The binder covers a surface of short strands, loops and the edge of one helix on an IrrE N-terminal-like domain-containing protein from Bombilactobacillus bombi. It is a 93-residue minibinder that makes contact mainly through its second and third helices. All structures and binding outcomes here are computed, and none has been measured.

Target sequence: MTYLLNLAFDNGIAVKIERVHSHTPSAANVKQKRIFINSNWYRPEGIIFQLAHELGHIFCKHGDLDVVYFSPSKRGIELEANRYAIKLLLPFYLDGKEPYYVNVDQFMDCFSIPTHLEKIVEQEIRKKIREI

Starting binder: MSPEEKLERVAKKLLASAETEEDKEELKAAIKQMRKFFKEQAEFFEKNPEKVAEILIQMLIIVAIFAENEKVKKIVQKVIEELEKELKEAKAQ

Modelled complex:
């Protein structure tokens, strides 16, 4: 959590964290670089992934959207945001670990990454290993 | 009333209150994102129809927080107030 909040601060991105209904989505305003995080999300371990996802919308410059809600979708700008989120979390997870021994399931469980994104996680891990 | 019908009723209220095409387009963009979320959470809302109003209100609060256009913000806030009143009356039953 602290790593992503520092990244947001360093890039002029305002993050507001509030407790609302457990199924109310986190959201971003891409144009204004503002993020709303629901700290009462029904999968609390997934809050870190949601923040990384919303940062992904902003860093990928997903257009003129005044609001975009968190979505685990495998389509369009949501897929780009989810892939970017995985890319943001990998260095944090890998800190002090050997990249060859990365356990895909452990990484996904650690951040509650939606299981249908497993192939994307594998792709990003392979890319990261190749960079080493 | 189905969750999608509740959302579309709210959408009609928001758009009916818009005075300019610019305000209307901003509201349409937000409504499009709300529709996307409702489609993705359709199973949850079908199983929990009593929670639709509360979640919809909170999503609109987020829209109001993000709105730079004061006319759009006021329109959204007015619809929020109407929905909160309806929710309180329903809970009083």

Every mutation is in the binder. Each mutant is built on and compared with the reference, the best design so far.

## Mutant 1

K51Y, E54K and M59W alter helix 3. Lys51 grazes target His21, Glu54 packs against it, and Met59 lies on target Pro25 and Tyr69. The predicted verdict is destabilizing for binding. No reliable pose emerges, so the cause cannot be traced to one mutation.

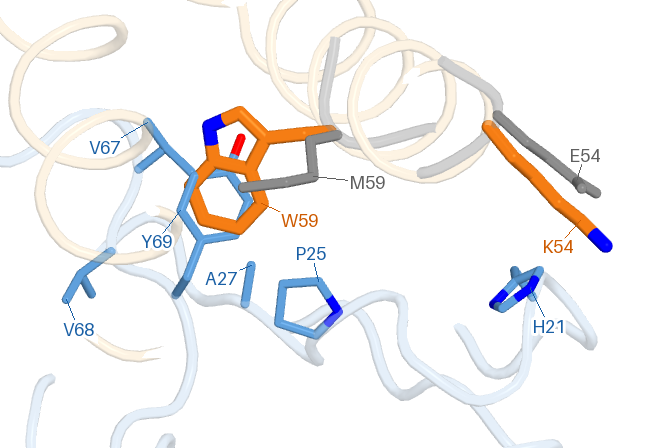
M59W and E54K overlaid on the reference pose near target His21, Pro25 and Tyr69, with old side chains gray, new ones orange and target residues blue. Throughout, dashed lines are the polar contacts of just the one model drawn; the discussion ignores those that don't recur across predictions.

## Mutant 2

This mutant combines M34W, E54I, Q58F and E68Q. Met34 contacts target Tyr69 and Glu54 target His21. Gln58 hydrogen-bonds to target Thr24 and the His21 backbone, and Glu68 to target Gln32. The set is predicted to weaken binding. Its placement is uncertain, although phenylalanine could not reproduce the side-chain hydrogen bonds of Gln58.

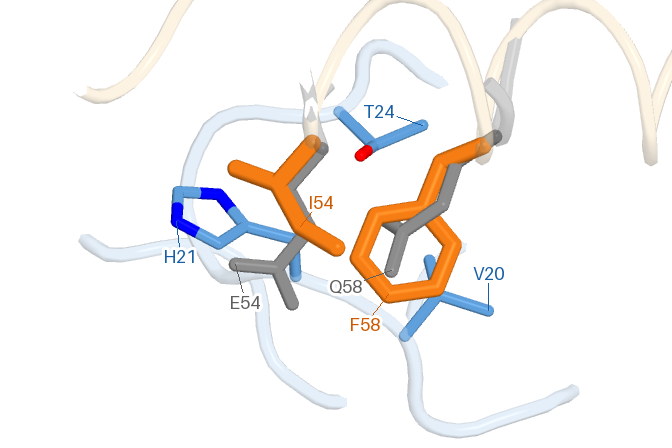
Q58F and E54I near target Val20, His21 and Thr24.

## Mutant 3

I55F, I65M and F66H change helix 3. Ile55 rests on target His21 and His23, the Ile65 backbone bonds to target Arg34, and Phe66 sits against target Ala27, Ala28, Asn29, Arg34 and Val67. Together they are a predicted setback for binding. The model finds no convincing complex. Histidine may be too polar for the Phe66 site, but its effect is not isolated.

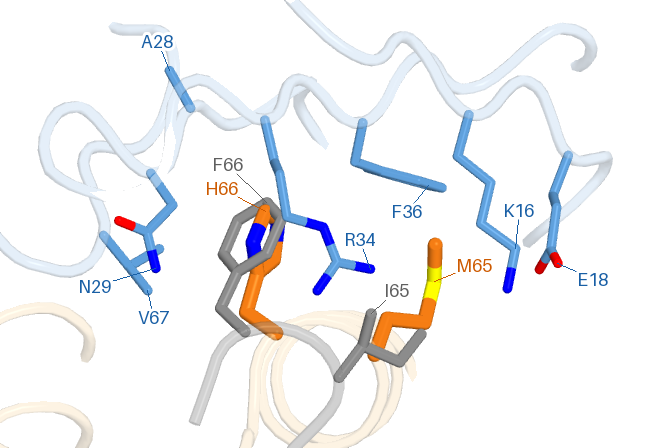
F66H and I65M near target Asn29, Arg34, Phe36 and Val67.

## Mutant 4

K51E reverses the charge of a helix 3 residue that only brushes target His21. This form is predicted to perform far better than the reference and replaces it. Glu51 hydrogen-bonds to target His21, while binder Ile55 loses contact with target His23. A carboxylate is plausibly a better partner than lysine for an imidazole, which can donate a hydrogen bond and carry positive charge.

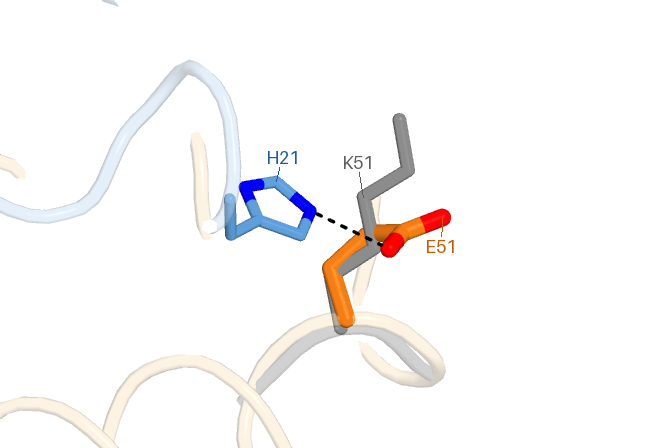
K51E beside target His21.

## Mutant 5

E51H replaces the glutamate bonded to target His21. Binding drops, according to the model. His51 still hydrogen-bonds to target His21 and also packs against it, and binder Phe66 gains contact with target Phe36. The contacts do not explain the decline, which suggests that the negative charge of Glu51 matters beyond the bond itself.

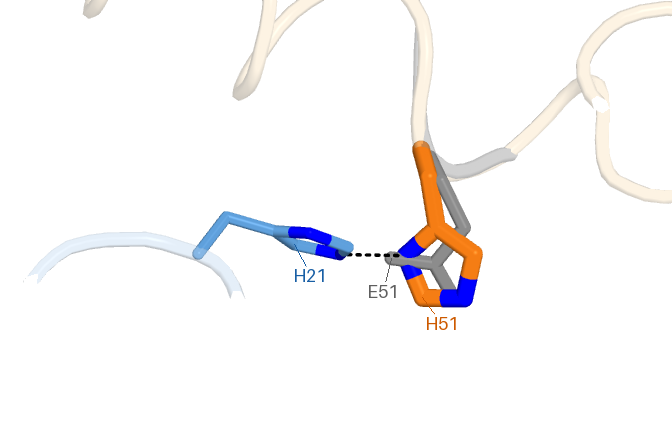
E51H beside target His21.

## Mutant 6

Q58N shortens a helix 3 side chain that touches target Val20, His21 and Thr24. Predicted binding is about steady, and the reference stands. Asn58 loses packing on target His21 but keeps the hydrogen bonds to its backbone and to Thr24, so either amide seems adequate.

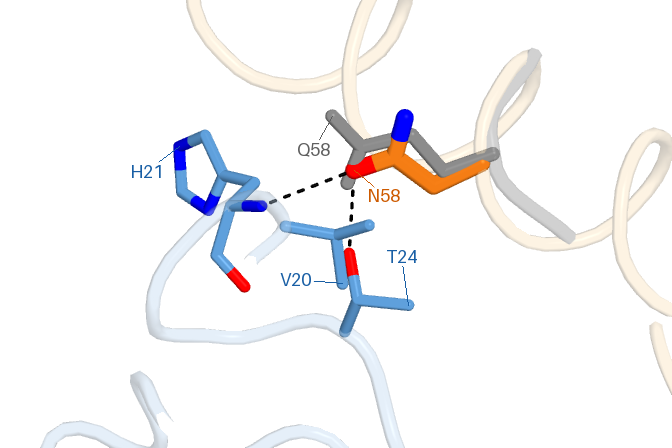
Q58N among target Val20, His21 and Thr24.

## Mutant 7

F37L, F44Q and I55V shrink the side chains covering target Pro25, His23 and His21, respectively. The computed verdict is strongly destabilizing for binding. No dependable pose remains. Removing this much nonpolar surface may leave the target loop poorly covered.

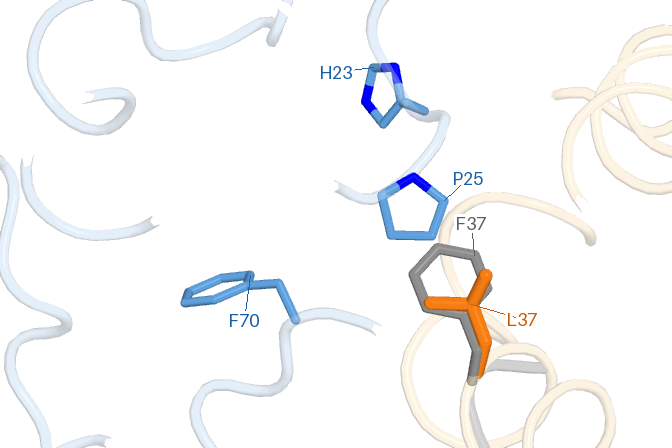
F37L overlaid on the reference pose near target His23, Pro25 and Phe70.

## Mutant 8

E51P, I55F and F66W replace two residues contacting target His21 and the phenylalanine lying over target Ala27 to Asn29. They are predicted to weaken binding sharply, and the binder cannot be placed with confidence. Proline removes the carboxylate and may distort helix 3, while the larger rings could add crowding.

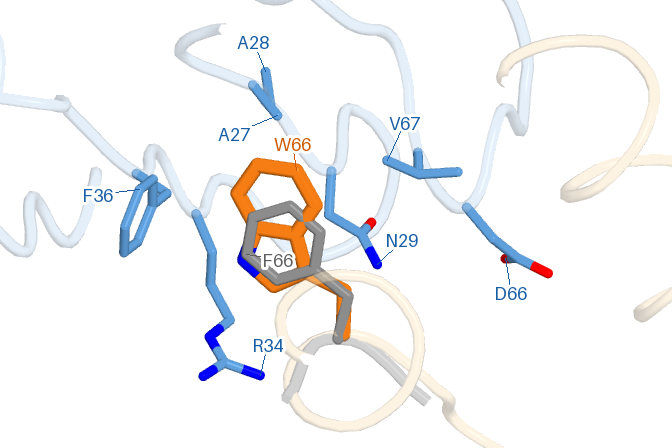
F66W overlaid on the reference pose near target Ala27, Asn29, Arg34 and Val67.

## Mutant 9

This mutant carries A29S, Q58N and I65M. Ala29 in helix 2 has no consistent target contact, Gln58 bonds to target His21 and Thr24, and the Ile65 backbone bonds to target Arg34. The combination is a predicted improvement and becomes the reference.

Ser29 grazes target Leu65, and Asn58 retains only the Thr24 hydrogen bond. Met65 keeps its backbone bond and packs on target Lys16 and Phe36. Since Q58N alone is neutral, methionine's longer reach is a plausible explanation, though it is never tested alone.

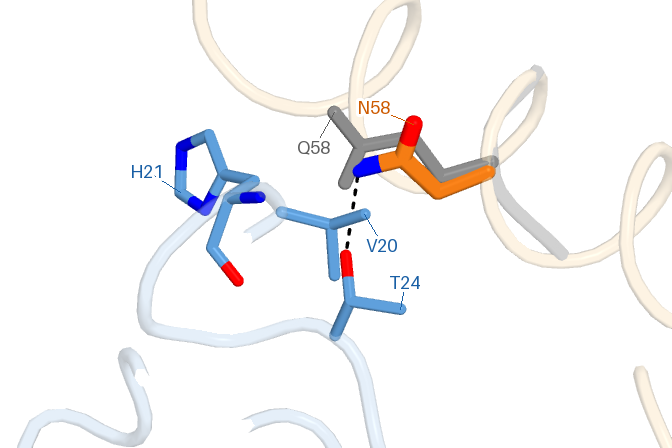
Q58N among target Val20, His21 and Thr24.

## Mutant 10

Q33F, E54Q and F66W alter residues touching target Tyr69, His21 and the strands around Asn29 and Arg34, respectively. This form is predicted to perform far worse than the reference.

Phe33 contacts target Leu65, Val68 and Ile77 instead, and Gln54 stays on target His21. Trp66 adds target Phe36 but loses a backbone bond to Asn29. The Met65 bond to target Arg34 and the Lys36 salt bridge to target Glu78 also disappear. The bulkier rings may displace the binder enough to break these polar links.

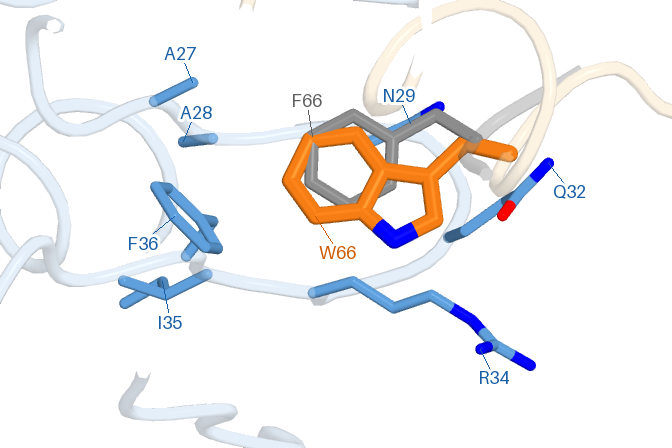
F66W near target Ala27, Asn29, Arg34 and Phe36.

## Mutant 11

E68S shortens a loop residue that forms a salt bridge with target Lys31 and a hydrogen bond with Gln32. Modelled binding holds roughly steady, and the reference is unchanged. Ser68 merely skims target Gln32. The lost interactions may be worth little because water competes for them.

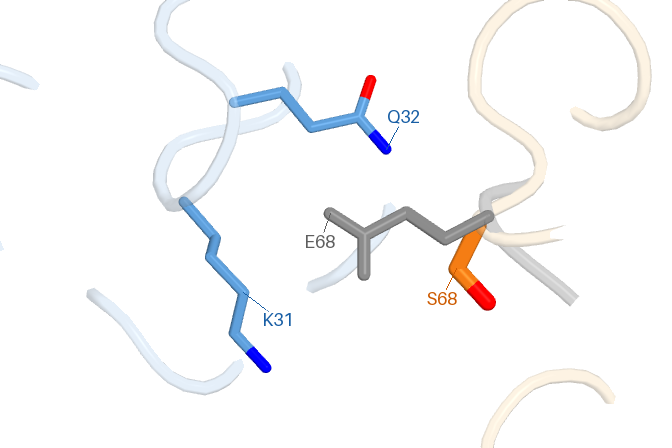
E68S beside target Lys31 and Gln32.

## Mutant 12

A16E, K32R and A53S fall in helices 1, 2 and 3, at positions without persistent target contact. Predicted binding is essentially steady, and the mutations are not kept. The new residues also stay clear of the target, which probably explains the result.

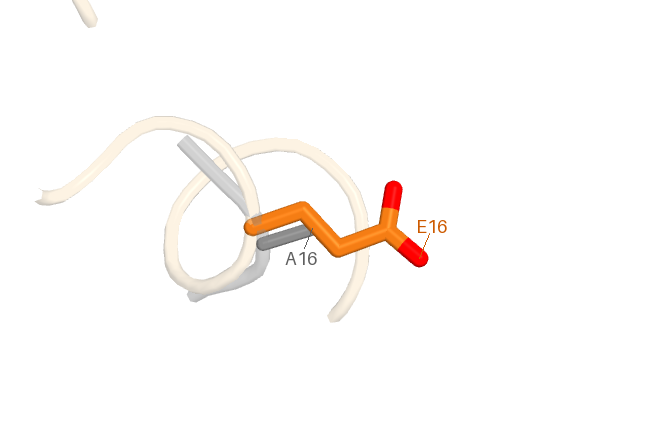
A16E, with no target residue near enough to draw.

## Mutant 13

This mutant combines Q41N, N48H, E68S and Q77E. Only Glu68 consistently contacts the target, at Lys31 and Gln32. The predicted verdict is stabilizing for binding, and all four mutations enter the reference.

Ser68 again only grazes target Gln32, and the other three make no lasting contact. Binder Asn58 regains its bond to the target His21 backbone. Because E68S alone is neutral, an indirect effect on binder shape or charge is possible, but the contacts identify no clear cause.

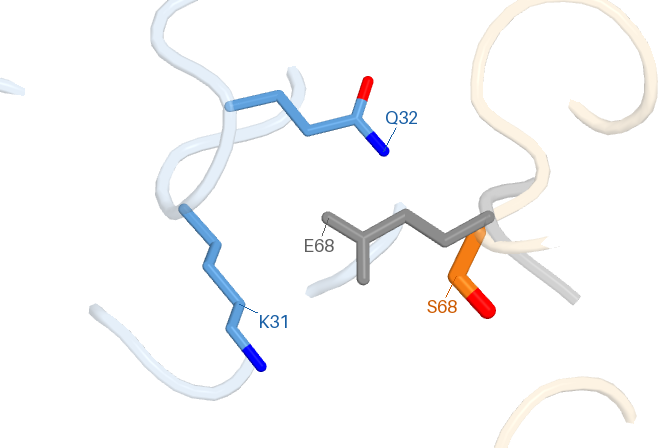
E68S beside target Lys31 and Gln32.

## Mutant 14

F66Q replaces the ring that packs on target Ala27, Ala28, Asn29, Arg34, Ile35 and Val67. It is predicted to weaken binding greatly. Gln66 keeps the backbone bonds to target Asn29 and Gln32 but packs only on Asn29, and binder Ile62 loses target Tyr69. This single mutation suggests that backbone bonds cannot compensate for losing the ring's broad nonpolar contact.

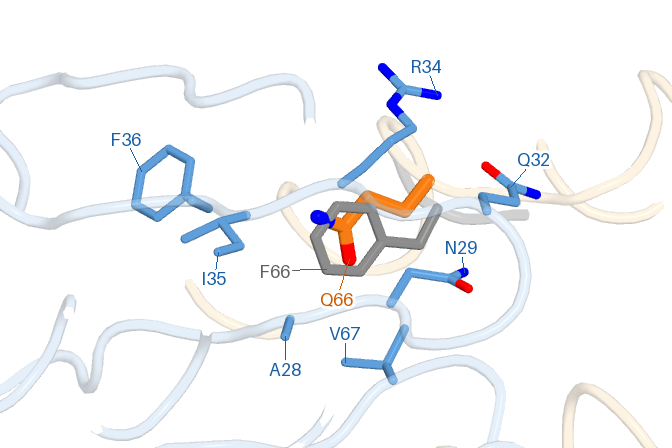
F66Q near target Ala28, Asn29, Arg34 and Val67.

## Mutant 15

The mutations are M34F, F37K, E40Q and S68D. Met34 and Phe37 cover target Tyr69 and Pro25, Glu40 hydrogen-bonds to target Ser71, and Ser68 brushes target Gln32. Together they are a large predicted setback.

Phe34 and Gln40 keep their partners, and Asp68 bonds to target Gln32. Lys37 contacts target Pro25 and Tyr69 and bonds to the Phe70 backbone, but binder Lys36 loses target Glu78. That loss, or placing a charge on a nonpolar patch, may outweigh the new bonds.

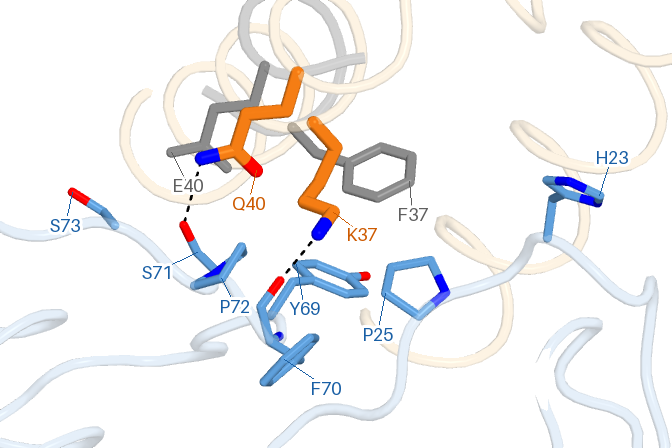
F37K and E40Q near target Pro25, Tyr69, Phe70 and Ser71.

## Mutant 16

This mutant carries E26D, M34G, E54I and F66I. Glu26 lies against the like-charged target Asp66, Met34 on target Tyr69, Glu54 on target His21, and Phe66 across the target strands. It is predicted to perform far worse than the reference.

Asp26 remains near target Asp66, and Ile54 still contacts target His21. Gly34 scarcely reaches target Tyr69, which binder Ile62 also loses. Ile66 gives up target Ile35 and the Gln32 backbone bond, and binder Asn58 no longer bonds to target Thr24. Reduced packing and a glycine within helix 2 may both contribute.

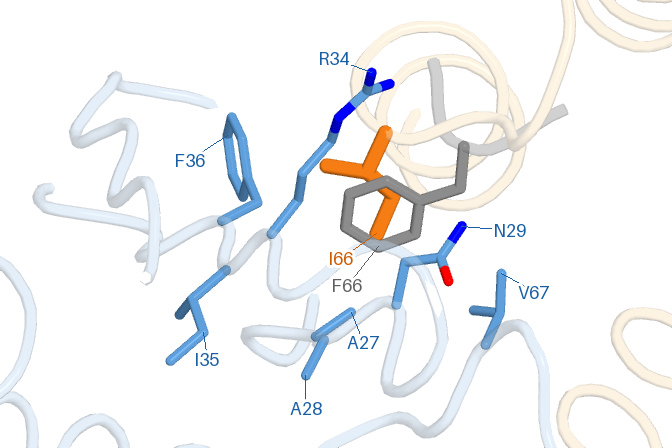
F66I near target Ala27, Asn29, Arg34 and Val67.

## Final design and target preferences

The best design is mutant 13, carrying A29S, Q41N, N48H, K51E, Q58N, I65M, E68S and Q77E. Its interface is modelled with confidence, and it is predicted to bind far better than the starting binder.

Final binder: MSPEEKLERVAKKLLASAETEEDKEELKSAIKQMRKFFKENAEFFEKHPEEVAEILINMLIIVAMFASNEKVKKIVEKVIEELEKELKEAKAQ

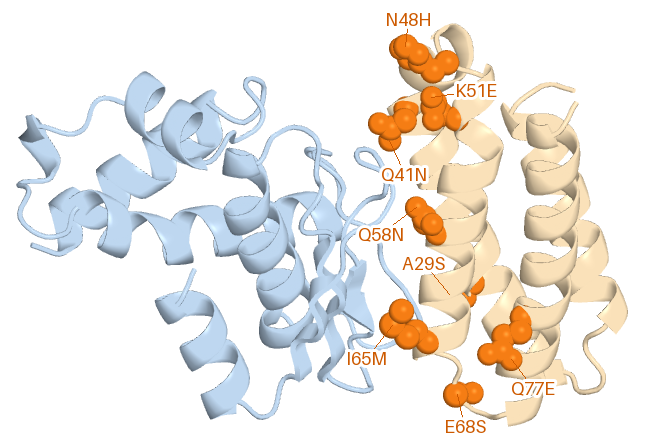
The final complex, with the target pale blue, the binder pale orange and side chains that differ from the start as orange spheres.

The predictions most clearly favor two binder residues: glutamate at 51, facing target His21, and phenylalanine at 66, against the target strands and Val67. Either glutamine or asparagine suits 58, beside target Thr24, while 68 tolerates serine.

Evidence from combined mutations is less direct. It favors methionine at 65 reaching target Phe36, and keeping nonpolar Met34, Phe37, Phe44, Ile55 and Met59 over the target loops bearing His21, Pro25 and Tyr69. The salt bridge from binder Lys36 to target Glu78 also appears worth preserving.

The predictions disfavor lysine or histidine at 51 and glutamine at 66. More tentatively, they argue against other replacements for Phe66, proline or glycine in the contacting helices, and shrinking or charging the nonpolar residues that cover the target loops.